Target: gp53-like domain-containing protein from Enterobacterales (possibly a single domain of it)

Target sequence: MMPVSRYLFIFLNVGLRDAVTGTESMLRIPAFINGQPGTYVIQTQTLTSNTSSGLIVFPEAFNNKCMIIIAVDYASAAVDNSRVRFNIPTKSQCEWFGQTMSVNPTPVSPSSWAWMAIGY

Starting nanobody, numbered sequentially along the chain: EVQLVESGGGLVQAGGSLRLFCAASGFTVSTSNVAWLRQAPGKRREWVALITKGGTTDYAKSVKDRFTISRDNAKNTVSLQMNSLKPEDTAIYFCAKVDPRTGSNSASWGQGTQVTVSS

This is the structural model for those sequences.
Amino acid sequence: MMPVSRYLFIFLNVGLRDAVTGTESMLRIPAFINGQPGTYVIQTQTLTSNTSSGLIVFPEAFNNKCMIIIAVDYASAAVDNSRVRFNIPTKSQCEWFGQTMSVNPTPVSPSSWAWMAIGY
Amino acid sequence: EVQLVESGGGLVQAGGSLRLFCAASGFTVSTSNVAWLRQAPGKRREWVALITKGGTTDYAKSVKDRFTISRDNAKNTVSLQMNSLKPEDTAIYFCAKVDPRTGSNSASWGQGTQVTVSS
């Protein structure tokens, strides 16, 4: 029977000692990133917006970069025709733009929507 | 009531400097996210700089290393030091409190402060 210390050694060698932690809107995943110890952070937020554009400030700025941000528009009816687009994010923020899904898009408030950003 | 009043704009020659001020009332700048935005004639309002409640500063690529955002907690103000100004920086400058629940940063879209950079 292998001792408990041998199992712990195996977990440490594959980077399982550090716990994944989180809240309802944030997830921290310890990892090796580009060969260095680090943490991926996933952040989410549901928003109710009454403007057609604005600025997302991440609840926690990423240490290095925001890798990607995506949006979900919560349609109130099947005929809702809005989307949210982003400028290129920085480690701490991202500009957003609500617009109609048409050949000639115009500014529109998305109302209820959410975003998710992944970075380190 | 949240209010932000911009000042310090003016006419300056290219290569010159200006310092803008944003006087805040109805909230505390040291515990808030405050941004500078600008709008040039015929252009959309665009983000310029951010100072987060945690003190992190961040800048649009076009102004990085030329502009510096800072806050004075005793005066409850945020400022924007603009160096090496270019004609492309000509715009009306606005400051805004970013509301974390709405993602809307239009606390006050009043007059702003005009910055004009001549060649």

All structures and binding effects here are computed predictions, not experimental measurements.

## Step 1: G54K

Q: If you try G54K in the binder, what predicted effect on binding do you anticipate?

A: An improvement. The CDR2 glycine has no stable contact, whereas lysine hydrogen-bonds to the backbone of target P59. Its long reach and terminal amine likely explain the gain. G54K enters the baseline, the best design so far.

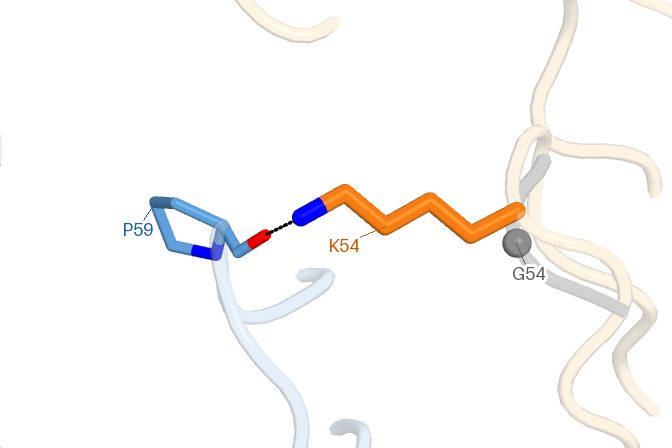
Binder G54K beside target P59, with the old residue gray, the new one orange and the target blue. Here and below, any dashes link polar atoms that lie close in one sampled model; the text goes by what most predictions agree on, which may be fewer bonds.

## Step 2: V98W and G103F

Q: Is it true that V98W with G103F leaves predicted binding unaffected?

A: No, it drops sharply. In CDR3, W98 keeps valine's contacts with target L55 and V57, but F103 loses glycine's backbone hydrogen bonds to target L55 and W96, pairing with T48 instead. The binder shifts and loses bonds to target S49 and T51, suggesting that the added bulk fits poorly. The baseline stands.

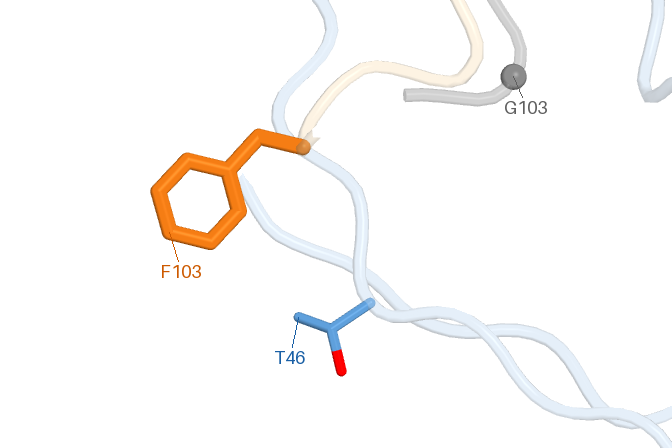
G103F near target T46, with the old binder overlaid on the new pose.

## Step 3: L50I and N105L

Q: Is the L50I, N105L variant predicted to bind more tightly or more loosely than the baseline?

A: More tightly. Binder N105 only grazes target G54 and L55, while leucine settles against both. At binder position 50, isoleucine loosens the contact with target V57 and Q93. The new nonpolar packing at 105 plausibly drives the gain, though neither substitution is tested alone. Both carry forward.

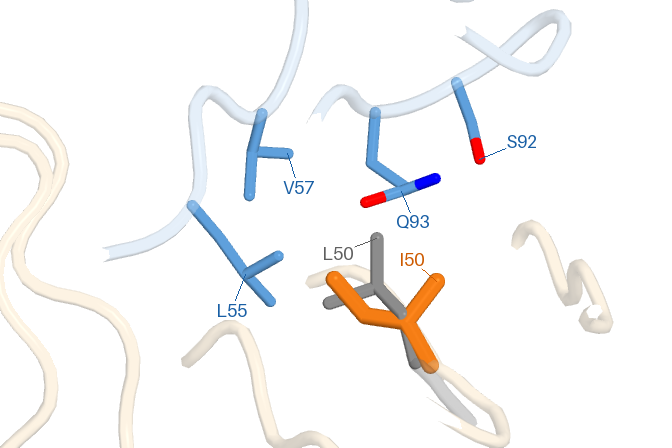
L50I among target L55, V57, S92 and Q93.

## Step 4: I50L and T56V

Q: Are I50L and T56V tolerated without loss of predicted affinity?

A: Yes, and it even improves. Restored binder L50 again rests against target V57 and Q93. Binder V56 packs against target A61, which threonine only skims; trading a hydroxyl for a methyl should suit that nonpolar neighbor. Either substitution may outweigh binder L105's lost contact with target L55. Both join the baseline.

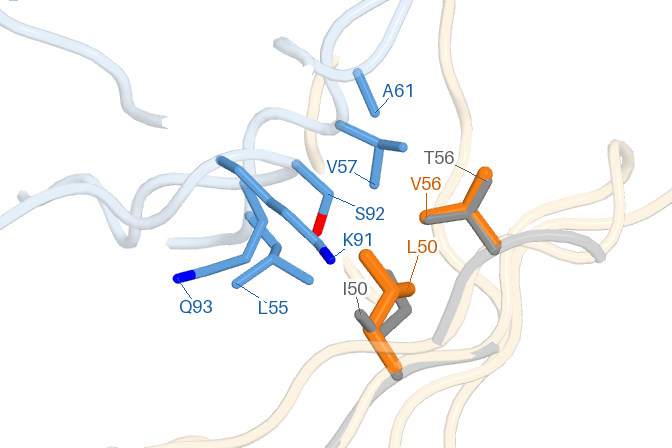
I50L and T56V with target L55, V57, A61, K91, S92 and Q93.

## Step 5: T57E and G103R

Q: If the binder carries T57E and G103R, does modelled binding get stronger?

A: No, it weakens greatly. Binder position 57 stays at the edge of target K91. R103 keeps glycine's backbone bonds and adds contacts with target Q45, L47, I56, V57 and W96, while binder D58 stops packing against K91. These contacts do not explain the decline, though burying a charge among nonpolar residues may be costly. Neither substitution is kept.

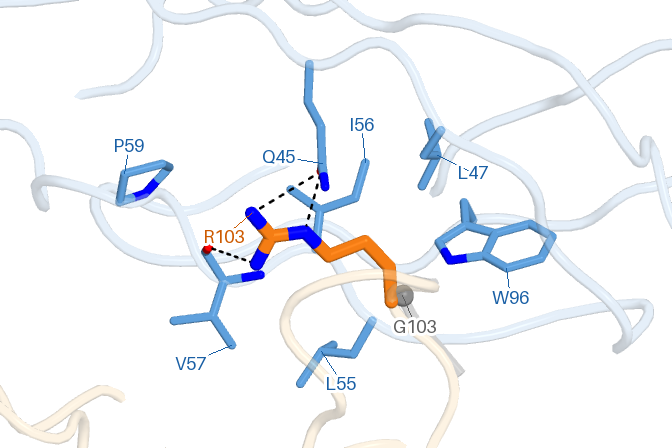
G103R with target Q45, L47, L55, I56, V57, P59 and W96.

## Step 6: A107G

Q: Where does A107G land relative to the baseline?

A: On par in predicted binding. Neither alanine nor glycine at this CDR3 position holds a contact with the target. Binder S104 gains a hydrogen bond to target N50 without evident benefit, and the baseline keeps A107.

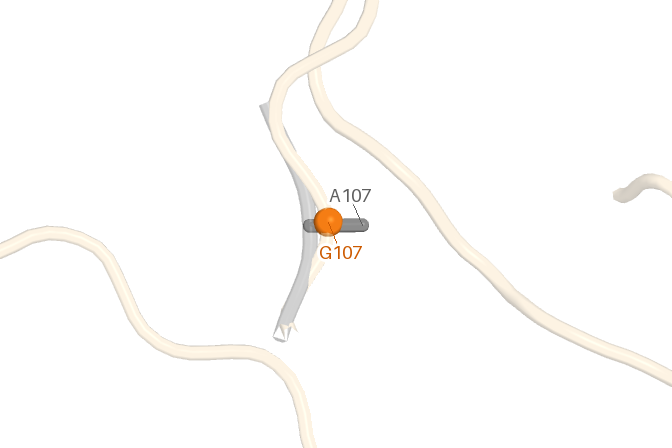
A107G, with no target residue close enough to draw.

## Step 7: Y59G and S104A

Q: What would you expect from trying Y59G with S104A?

A: Essentially no predicted change. Binder position 59 only brushes target T90 either way. Alanine gives up serine's hydrogen bond and packing with target T51, and binder W47 loses its backbone bond to target E95, so these interactions appear dispensable here. The baseline is unchanged.

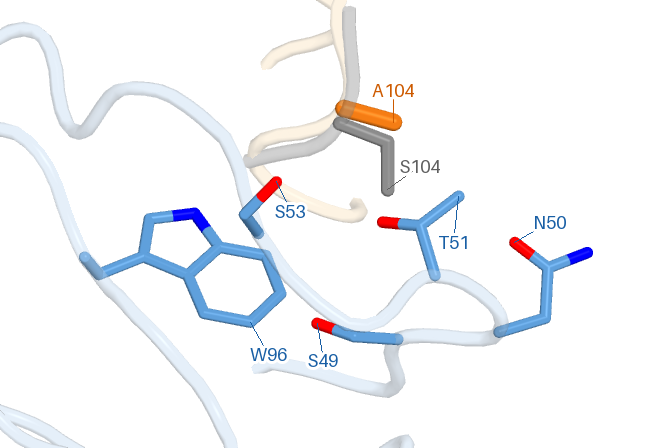
S104A with target S49, N50, T51, S53 and W96.

## Step 8: G55D

Q: Is it true that G55D leaves computed binding unaffected?

A: Yes, essentially. This CDR2 position makes no lasting target contact as glycine or aspartate, so the added charge probably has little to act on. The baseline retains glycine.

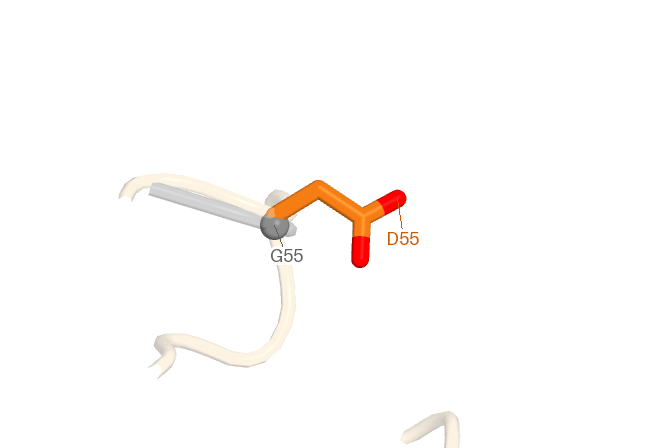
G55D, with no target residue within drawing range.

## Step 9: T57D and D58Y

Q: Do T57D and D58Y make predicted binding tighter or looser?

A: Far looser. In the baseline, T57 hardly meets the target, but D58 hydrogen-bonds to target T90 and S92 and lies against K91. Replacing that compact carboxylate with an aromatic ring is the likelier cause, although the variant cannot be placed reliably and its contacts are unknown. Both substitutions are dropped.

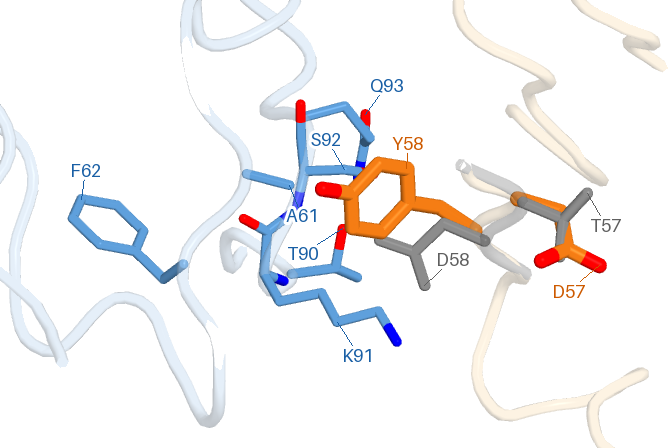
T57D and D58Y overlaid on the earlier pose, with target A61, F62 and T90 through Q93.

## Step 10: V98L and T102R

Q: Can the binder take V98L and T102R without losing predicted affinity?

A: No, the loss is large. L98 still contacts target L55 and V57. R102 keeps the backbone bond to target S49 but leans on N50 instead of T48. Binder S104 loses its bond to target T51, and binder L105 leaves target G54, hinting that the larger side chains disturb CDR3. The baseline stays.

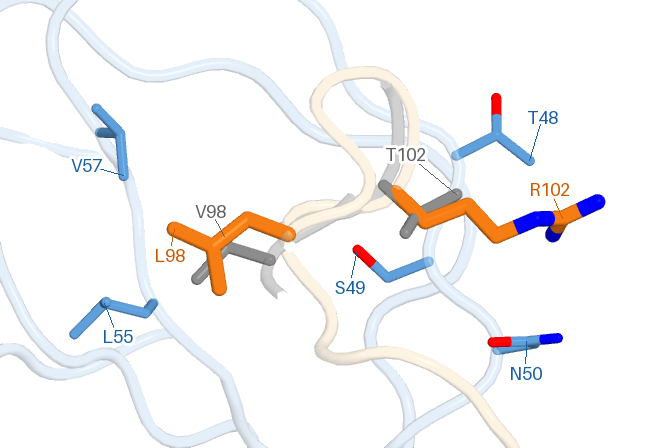
V98L and T102R with target T48, S49, N50, L55 and V57.

## Step 11: L50Q and T102Q

Q: Would L50Q with T102Q strengthen predicted binding?

A: No, it becomes much weaker. Baseline L50 packs against target V57 and Q93, and baseline T102 against target T48. A polar amide may suit leucine's site poorly, but with no dependable model of the complex, neither substitution can be singled out. Neither carries forward.

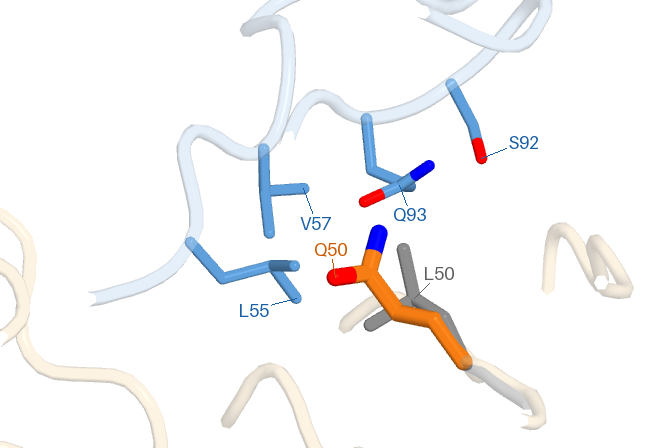
L50Q overlaid on the earlier pose, with target L55, V57, S92 and Q93.

## Step 12: T57N and L105A

Q: Where does the T57N, L105A variant stand against the baseline?

A: Below it in predicted binding. Binder N57, like threonine, only skims target K91. A105 loses leucine's contact with target G54, probably because it is too short. This agrees with step 3, though both comparisons involve a second substitution. The baseline holds.

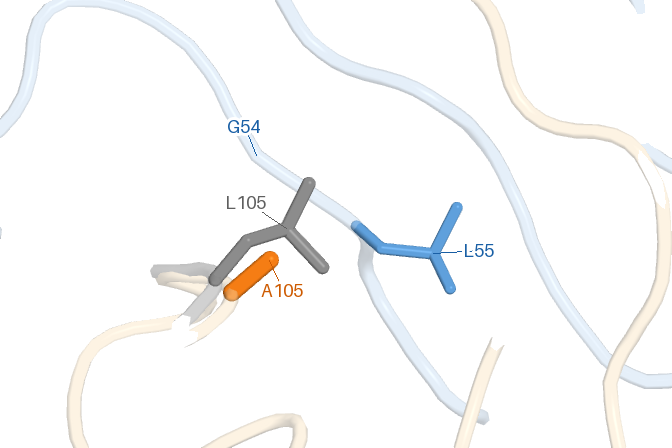
L105A beside target G54 and L55.

## Step 13: R101Y

Q: What outcome do you anticipate for R101Y?

A: About the same predicted binding. The CDR3 arginine lightly touches target Q45, L47 and T48, and tyrosine just brushes the latter two, suggesting that this side chain contributes little. Binder L50 gains contact with target S92 to no clear effect. R101 stays.

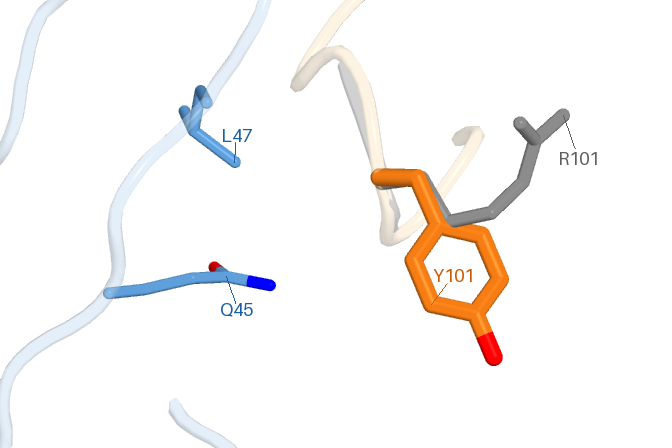
R101Y near target Q45 and L47.

## Step 14: D58K and P100A

Q: Is predicted binding indifferent to D58K with P100A?

A: No, it falls steeply. D58K reverses a charge beside target K91 and removes the carboxylate that bonds to T90 and S92. P100A may loosen CDR3 where its backbone bonds to target Q45. Both explanations are tentative because the variant's placement is uncertain. The pair is set aside.

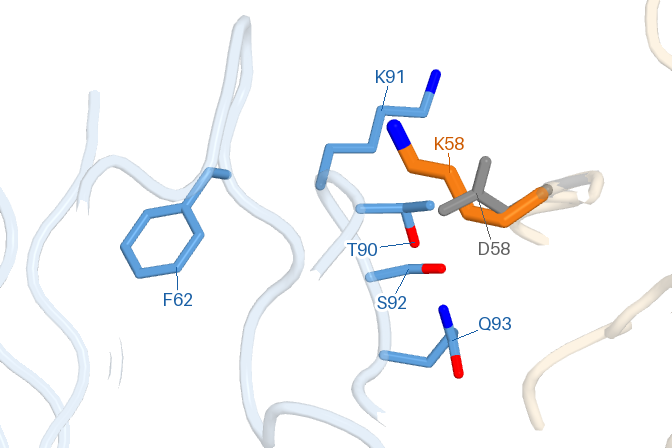
D58K overlaid on the earlier pose, with target F62 and T90 through Q93.

## Step 15: V98Y and R101S

Q: With V98Y and R101S, is modelled binding tighter or looser than the baseline's?

A: Looser. Y98 retains contact with target L55 and V57, reaches I56 and hydrogen-bonds to the V57 backbone, while binder position 101 remains peripheral. Binder L105 moves from target G54 to L55, and binder K54 and D58 lose contacts with target P59 and K91, respectively. The ring may therefore fit at the expense of other contacts. Neither substitution is adopted.

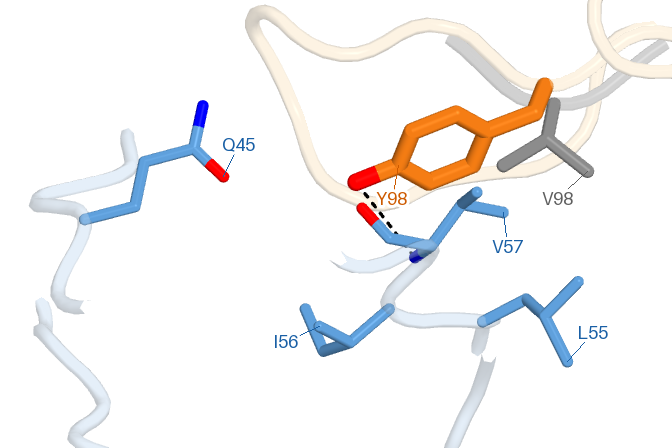
V98Y with target Q45, L55, I56 and V57.

## Step 16: D58E and G103N

Q: Are D58E and G103N tolerated with predicted affinity intact?

A: No, much is lost. E58 preserves hydrogen bonds to target T90 and S92. N103 keeps glycine's backbone bonds, adds a bond to target Q45 and packs among L47, L55, I56 and W96. Binder W47 loses its bond to target E95, but that also happens in step 7. The contacts leave the decline unexplained; strain from either larger residue is possible. The baseline remains.

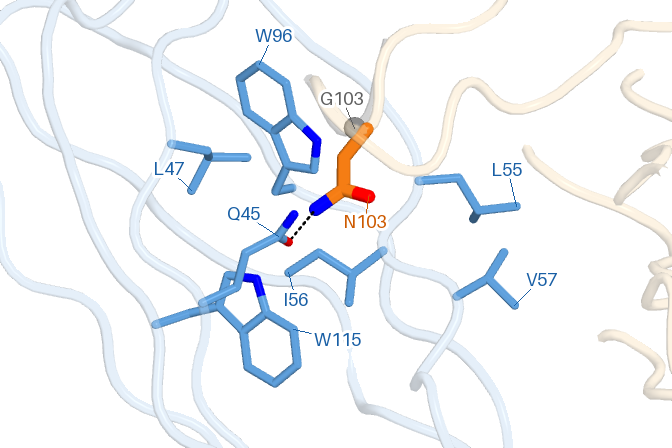
G103N with target Q45, L47, L55, I56, V57, W96 and W115.

## The best design

The step 4 design ranks highest. It differs from the start by G54K, T56V and N105L and is predicted to bind far better, with a confidently modelled interface.

Final sequence: EVQLVESGGGLVQAGGSLRLFCAASGFTVSTSNVAWLRQAPGKRREWVALITKKGVTDYAKSVKDRFTISRDNAKNTVSLQMNSLKPEDTAIYFCAKVDPRTGSLSASWGQGTQVTVSS

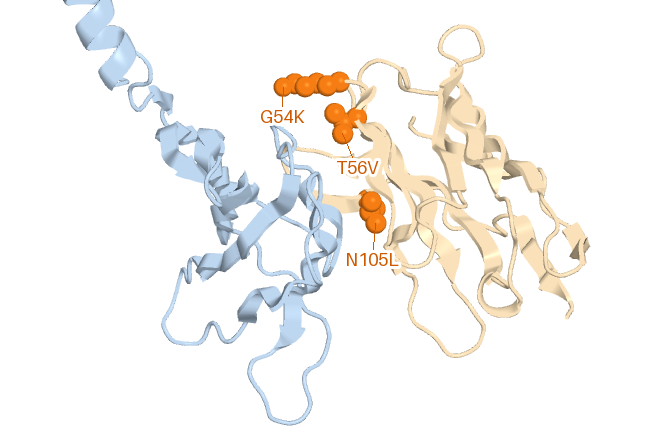
The final complex, with the target pale blue, the binder pale orange and the side chains from G54K, T56V and N105L as orange spheres.

## What this target wants

The predictions favor nonpolar cover for the target's strands around L55, V57 and Q93, supplied by binder W47, L50 and V98. Binder N33 also rests on target V57, and framework R44 forms a salt bridge with target E95 and contacts F97, though N33, R44 and W47 are never varied.

In CDR2, they favor lysine at 54 to reach the backbone of target P59, the only gain traced to a single substitution. They also point to a small nonpolar residue at 56 against target A61, and aspartate at 58 for the target's T90 to S92 loop. In CDR3, they favor glycine at 103, whose backbone bonds to target L55 and W96, with threonine at 102 against target T48 and leucine at 105 against target G54.

They argue against enlarging binder V98 or T102, replacing D58 or G103, making L50 polar or shortening L105. Variants that replace T57 or P100 also fare worse, but all these warnings rest on paired substitutions. Changes at binder positions 55, 59, 101, 104 and 107 appear to matter little, and extra contacts alone do not ensure better predicted binding.